Biochemist: Which surface of the target does this nanobody cover? The target is FliS, a flagellar secretion chaperone from Microbacterium.

Target: MPVTTLARAQQEYLEQQVSSATPERLVTMLYDRLLVDVERARVAQQNGDWPSAGTYLTHAQAIIAELSGSLDSGWEGSDGLRGLYTYITGRLIVANVGRDVAATEECGTLIAPLREAWHAAAAALTVS

Starting nanobody: QVQLQESGGGLVQAGGSLRLSCAASGTIFRKIYEGWYRQAPGKERELVASIDSKGNIVYADSVKGRFTISRDNAKNTVYLQMNSLKPEDTAVYYCAVLSLDIGEGPRPDFYWGQGTQVTVSS

Predicted starting complex, target first:
């Protein structure tokens, strides 16, 4: 299974990165993977490959759950961001259960600016 | 603290027009994304229109050609012009803003507005 072998190698790489990464770097890595998953799901859906699309969308949901669970509840902006993660999770479920490529595309258009924001945040911390 | 306040909703006849405004109270530093969402009774909230920091605009298929998103950075306001309204457009409309706050450390903040009712009668 070429996809399975590649997925295993990617998982091992991520495990090494997670153990050594700063919190900001970890978040940017999760967003990078999240956008890849959503794009791969979209392509799989367009090809009628519903099992592969489901795998990517379920993995994207797991990433969102990780991001949501890592939010600091004492931070004013965390409630709004948690609400956005809840919204995205719902759209990912509709995309999968409903075989709805438009819901997948919507997720991508919303995740891309989030990814941009976190990469900008990480870059600001490396400049003193 | 930053709060978003929508205005411009109301009751309108089918075929009519409304213009929604979303104004922020307080300072929002770097706005990365501004959007309009709606939620009809018994339905899930859905994206209507959005504009990102690069000027890329997205519309839901159901509103393309009828709705226009725009912004006025001098007034710190985002607008939704809604033309050719249909009963199916009846919903509570929410504005949303994603910002990057540099002041106390760089992390994104996301804001939802309180919502404004739009009712389109036939």
């Amino acid at each position: 299974m070429p996809v399975t072998t590649l997925a295993r190698a990617q998982q091992e790489y991520l495990e090494q990165q997670v153990s050594s990464a700063t919190p900001e770097r970890l978040v940017t890595m999760l967003y990078d993977r999240l956008l890849v998953d959503v794009e791969r799901a979209r392509v799989a859906q367009q090809n009628g490959d519903w099992p592969s699309a489901g795998t990517y969308l379920t993995h994207a949901q797991a990433i969102i759950a990780e991001l949501s669970g890592s939010l600091d509840s004492g931070w004013e902006g965390s409630d709004g961001l948690r609400g956005l993660y809840t919204y995205i999770t719902g759209r990912l479920i509709v995309a999968n259960v409903g075989r709805d490529v438009a819901a997948t595309e919507e997720c991508g258009t919303l995740i891309a600016p989030l990814r941009e924001a976190w990469h900008a945040a990480a870059a600001a911390l490396t400049v003193s | 603290q930053v709060q978003l306040q929508e205005s411009g909703g109301g009751l309108v006849q089918a075929g009519g027009s409304l213009r929604l405004s979303c104004a922020a109270s307080g300072t929002i530093f770097r706005k990365i994304y501004e959007g309009w969402y709606r939620q009809a009774p018994g339905k899930e909230r859905e994206l209507v229109a959005s504009i990102d920091s690069k000027g890329n605009i997205v519309y839901a298929d159901s509103v393309k050609g009828r709705f226009t998103i725009s912004r006025d950075n001098a007034k710190n306001t985002v607008y939704l012009q809604m033309n050719s309204l249909k009963p199916e457009d009846t919903a509570v409309y929410y504005c949303a803003v994603l910002s990057l706050d540099i002041g106390e450390g760089p992390r994104p903040d996301f804001y939802w507005g309180q919502g404004t009712q739009v009712t389109v009668s036939s």

Structural biologist: A mostly helical face. Numbering each chain sequentially, the target's stretch from E106 to L125 lies under the binder's CDRs and framework L47. Beside it, the target's W75, G77, G80, L81, L84 and Y87 meet CDR3 and the framework. The structures are computed, and every outcome is a prediction, with no measured affinity behind it.

Biochemist: What does G105R do in the binder's CDR3?

Structural biologist: G105 has no lasting contact with the target. The predicted effect is strongly positive, and this variant becomes the reference. The arginine finds no steady partner here either, and the binder's D109 loses its hydrogen bond to the target's W75, so the contacts don't explain the gain.

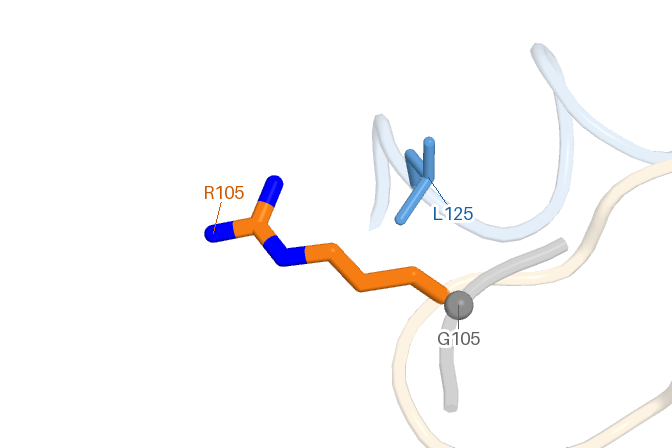
G105R near the target's L125, with the old side chain in gray, the new one in orange and target residues in blue. Here and below, any dashes link polar atoms that lie close in one sampled model; the text counts only contacts that most of the models share.

Biochemist: What about Y33F+L98F?

Structural biologist: Y33, in CDR1, rests against the target's L110 and P113, and L98, in CDR3, against P113 and L114. The pair ranks far worse and is dropped. The prediction cannot place the binder reliably. A ring at 98 may crowd the helix, but neither replacement can be blamed alone.

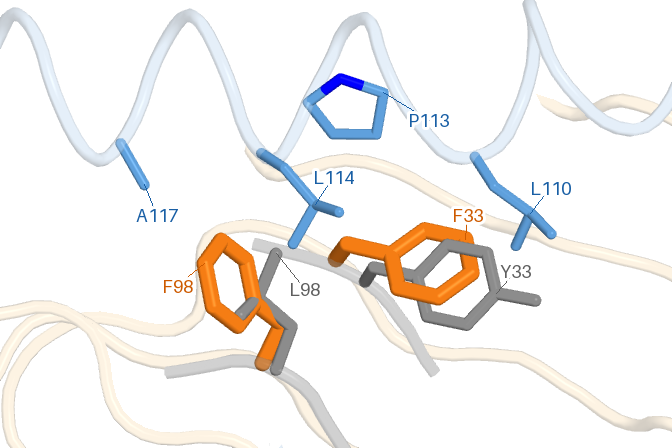
Y33F+L98F with the target's L110, P113, L114 and A117.

Biochemist: And P106M, in CDR3?

Structural biologist: The proline lies over the target's A121, A124 and L125. Replacing it is predicted to be very harmful. Methionine keeps A124 and L125 but loses A121, while the binder's D109 gains contact with W75. Proline restricts the backbone, so a flexible chain may hold the loop less well against this shallow patch.

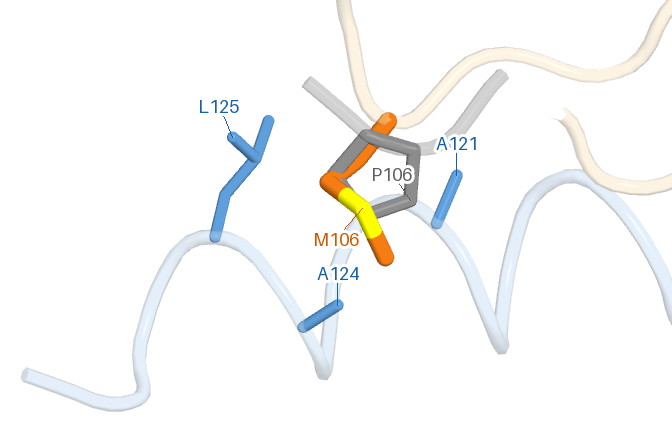
P106M with the target's A121, A124 and L125.

Biochemist: How does P106H fare?

Structural biologist: It replaces the same proline on the same nonpolar patch, and comes out far behind in the prediction, with no dependable pose. Histidine is bulkier and more polar, but like methionine it frees the backbone, which may be their shared problem. P106 stays.

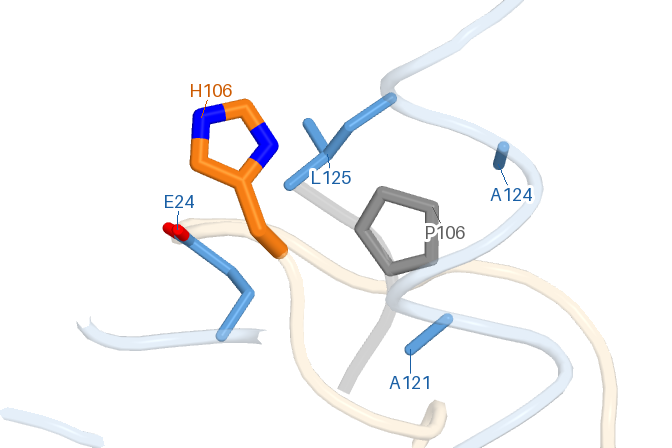
P106H with the target's E24, A121, A124 and L125.

Biochemist: What happens with P108M?

Structural biologist: This CDR3 proline nestles against the target's A117 and W118. The predicted effect is strongly negative. Methionine reaches L114 and W118, and the binder shifts. Its K54 gains a salt bridge to the target's E116, but its L47, L98 and P106 lose E106, P113 and A124, respectively. The longer side chain seems to disturb the wider fit.

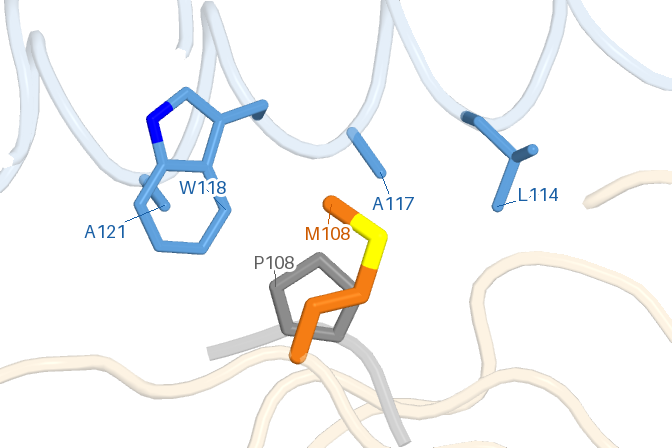
P108M with the target's L114, A117, W118 and A121.

Biochemist: And a small residue there, P108S?

Structural biologist: Again the starting point is proline against A117 and W118, and the variant ranks far worse. The binder adopts another pose, with serine hydrogen-bonding to the backbone of the target's L110 and touching P113 and L114. Since both long and short side chains move the binder, proline's compact, rigid ring probably sets its position. P108 is kept.

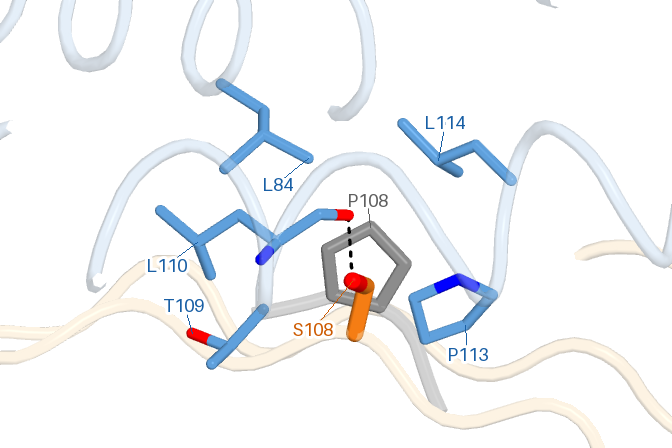
P108S with the target's L84, T109, L110, P113 and L114, and the reference laid onto the variant's pose.

Biochemist: What does Y33L do in CDR1?

Structural biologist: The tyrosine spans the target's L110 and P113. This variant comes out ahead in the prediction and is the new reference. Leucine retains only P113, so the gain does not come from wider contact. Its shape may simply fit more comfortably against the proline ring.

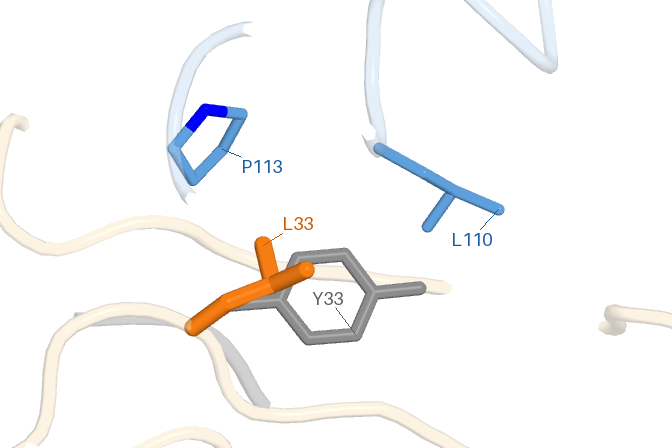
Y33L with the target's L110 and P113.

Biochemist: What about D109G in CDR3?

Structural biologist: In the reference, the aspartate leans on the target's W75 and G77. The replacement is predicted to be helpful and is carried forward. Glycine only grazes them, but the binder's R107 gains a salt bridge to the target's D72, and the backbone of P108 hydrogen-bonds to W75. Framework W112 loses its hydrogen bond and packing with the target's G80. Removing a carboxylate near the acidic D72 and E76 may let the loop settle.

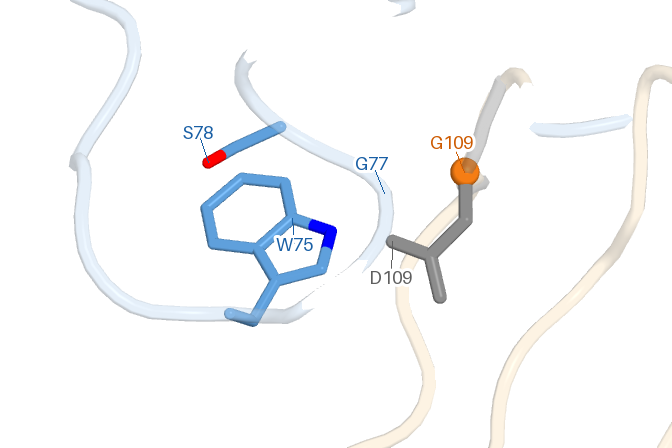
D109G with the target's W75, G77 and S78.

Biochemist: Then what of G109A?

Structural biologist: The glycine makes only slight contact with W75 and G77. Adding a methyl is predicted to be harmless, with no clear gain, so glycine remains. Alanine sits against G77 and the binder's W112 recovers G80, but its D101 approaches the target's similarly charged E76. These effects may cancel.

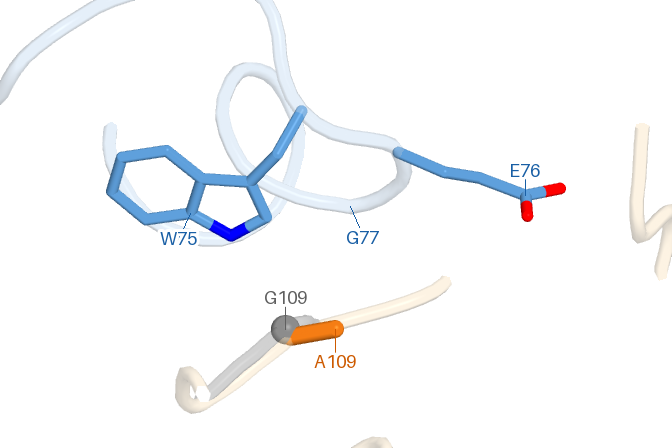
G109A with the target's W75, E76 and G77.

Biochemist: How does the isomer swap L33I turn out?

Structural biologist: L33 rests on the target's P113. The variant ranks far worse, and leucine stays. Isoleucine hardly reaches P113, and the binder's L100 loses the target's A120. Branching next to the backbone probably puts the bulk in the wrong place, so hydrophobicity alone is not enough.

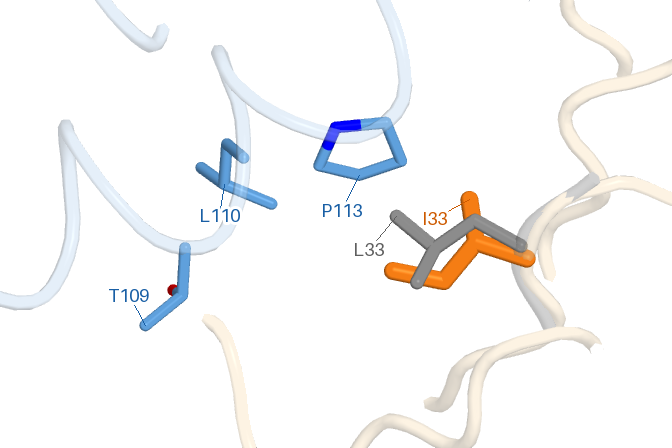
L33I with the target's T109, L110 and P113.

Biochemist: And next door, I32Y?

Structural biologist: I32 touches the target's P113 and A117. The variant comes out about level in the prediction and is not adopted. Tyrosine keeps A117 and trades P113 for E116, while the binder's Q1 picks up E76. There seems to be room for a ring, but little advantage.

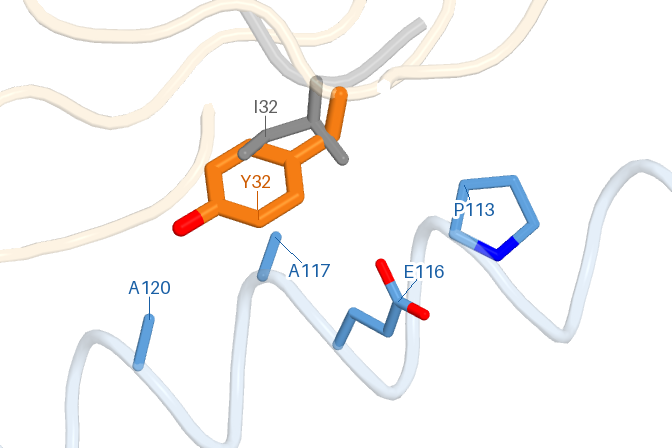
I32Y with the target's P113, E116, A117 and A120.

Biochemist: What about L100H+G109S, both in CDR3?

Structural biologist: L100 covers the target's A120 and A121, and G109 brushes W75 and G77. The predicted effect is negative, so neither is kept. Histidine still covers the alanines. Serine touches G77 and hydrogen-bonds to W75 and the backbone of E76, and the binder's W112 regains G80. However, its L33 loses P113 and its P106 loses L125. The new polar bonds may not repay the lost nonpolar packing, though the two replacements cannot be separated.

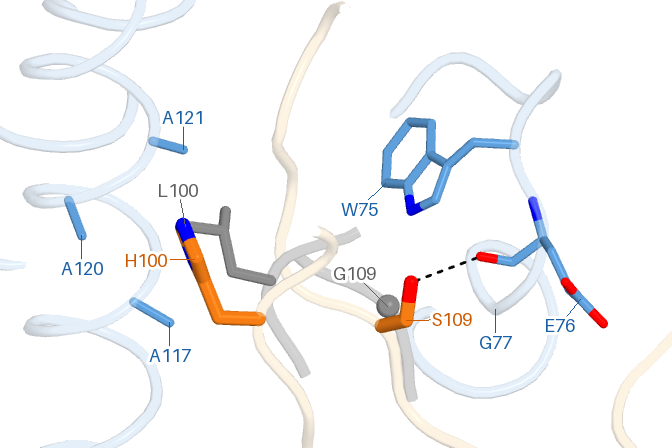
L100H+G109S with the target's W75, E76, G77, A117, A120 and A121.

Biochemist: What does S53N do in CDR2?

Structural biologist: In this reference, the serine scarcely meets the target's E116. The predicted effect is about neutral, and serine is retained. Asparagine hydrogen-bonds to E116 and the binder's W112 to the backbone of G80, but P108 loses its backbone bond to W75. An exposed hydrogen bond often adds little, because water is an equally good partner.

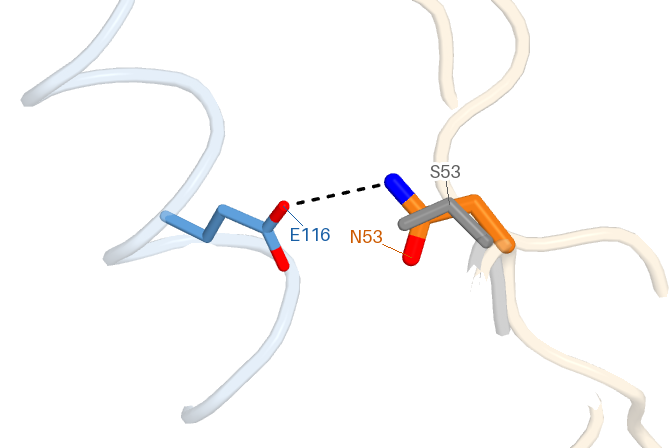
S53N with the target's E116.

Biochemist: And L98I?

Structural biologist: This CDR3 leucine bridges the target's P113 and L114. The replacement is predicted to be very harmful and is discarded. Isoleucine keeps L114 but loses P113. As at position 33, leucine's branch farther from the backbone seems better placed to reach that proline.

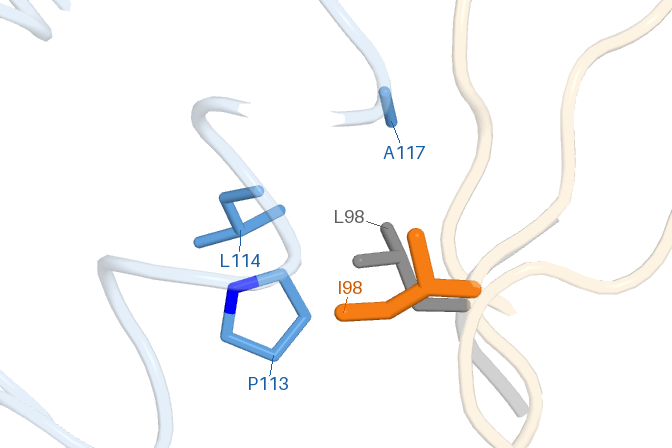
L98I with the target's P113, L114 and A117.

Biochemist: How does P106M do in the present reference?

Structural biologist: Here the proline contacts the target's A124 and L125. The variant ranks worse, so proline stays. Methionine holds only A124, and the binder's R105 loses a salt bridge that it makes in this reference with the target's E24. That again suggests proline shapes the loop.

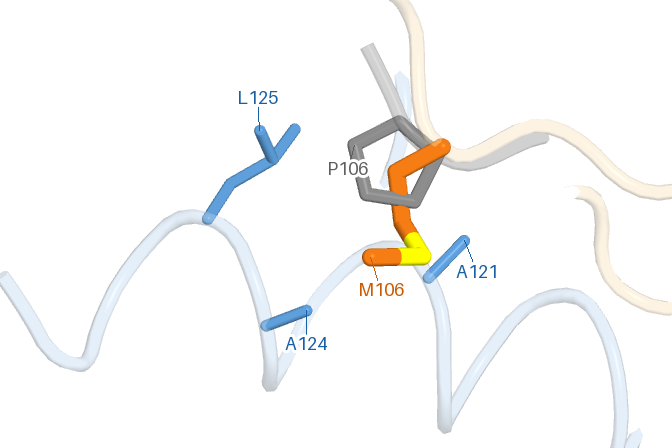
P106M with the target's A121, A124 and L125.

Biochemist: What about V58N+S99V?

Structural biologist: V58, in CDR2, touches the target's T109, while S99, in CDR3, has no consistent target contact. The pair comes out ahead in the prediction and becomes the reference. Asparagine stays against T109, and valine has no steady partner either. Elsewhere, the binder's S53 hydrogen-bonds to E116, D101 meets W75 and P108 reaches A121. Its V2 and P108 lose backbone hydrogen bonds to E76 and W75, respectively, and R105 loses E24. The loops may be settling differently, but neither replacement can take the credit alone.

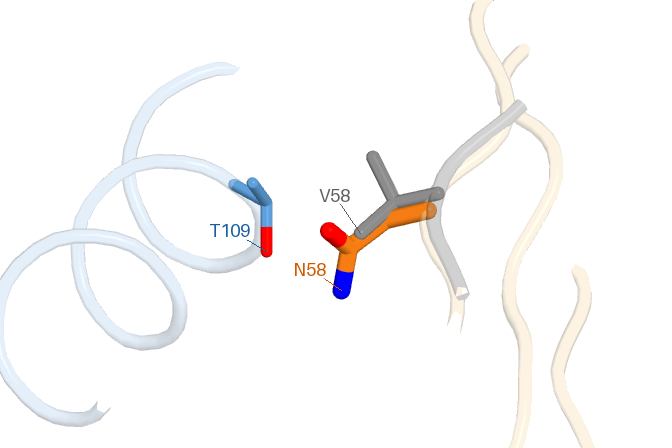
V58N with the target's T109.

Biochemist: Which design is best overall?

Structural biologist: That one, carrying Y33L+V58N+S99V+G105R+D109G. It ranks far better than the start, and its interface is predicted with confidence.

Final nanobody: QVQLQESGGGLVQAGGSLRLSCAASGTIFRKILEGWYRQAPGKERELVASIDSKGNINYADSVKGRFTISRDNAKNTVYLQMNSLKPEDTAVYYCAVLVLDIGERPRPGFYWGQGTQVTVSS

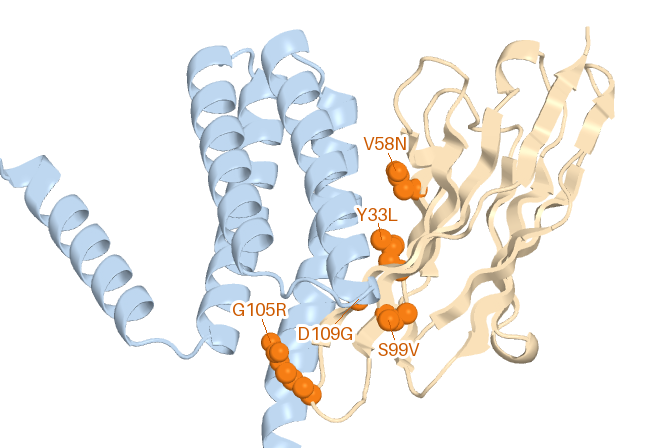
The whole final complex, with the target in pale blue, the binder in pale orange and side chains that differ from the start as orange spheres.

Biochemist: So what does this target want from a binder?

Structural biologist: The predictions favor closely fitted nonpolar side chains along the target's helix from P113 to L125. That means leucine at binder positions 33 and 98 against P113, and proline at 106 and 108, over A124 and L125 and over A117, W118 and A121. L100 covers A120 and A121. The binder's F110 lies on G80, L81 and L84, and its Y37 and L47 on Y87, though no variant tests these.

Near the target's acidic loop, the predictions favor glycine or alanine at 109 over aspartate. They also favor arginine at 105, which joins R107 in pairing with the target's D72 in the final model, although its partner varies. N58 and V99 are supported only together, and positions 32 and 53 tolerate tyrosine and asparagine, respectively. The predictions argue against replacing either proline, using isoleucine at 33 or 98, combining phenylalanines at those positions, or gaining polar contacts at the expense of helix packing.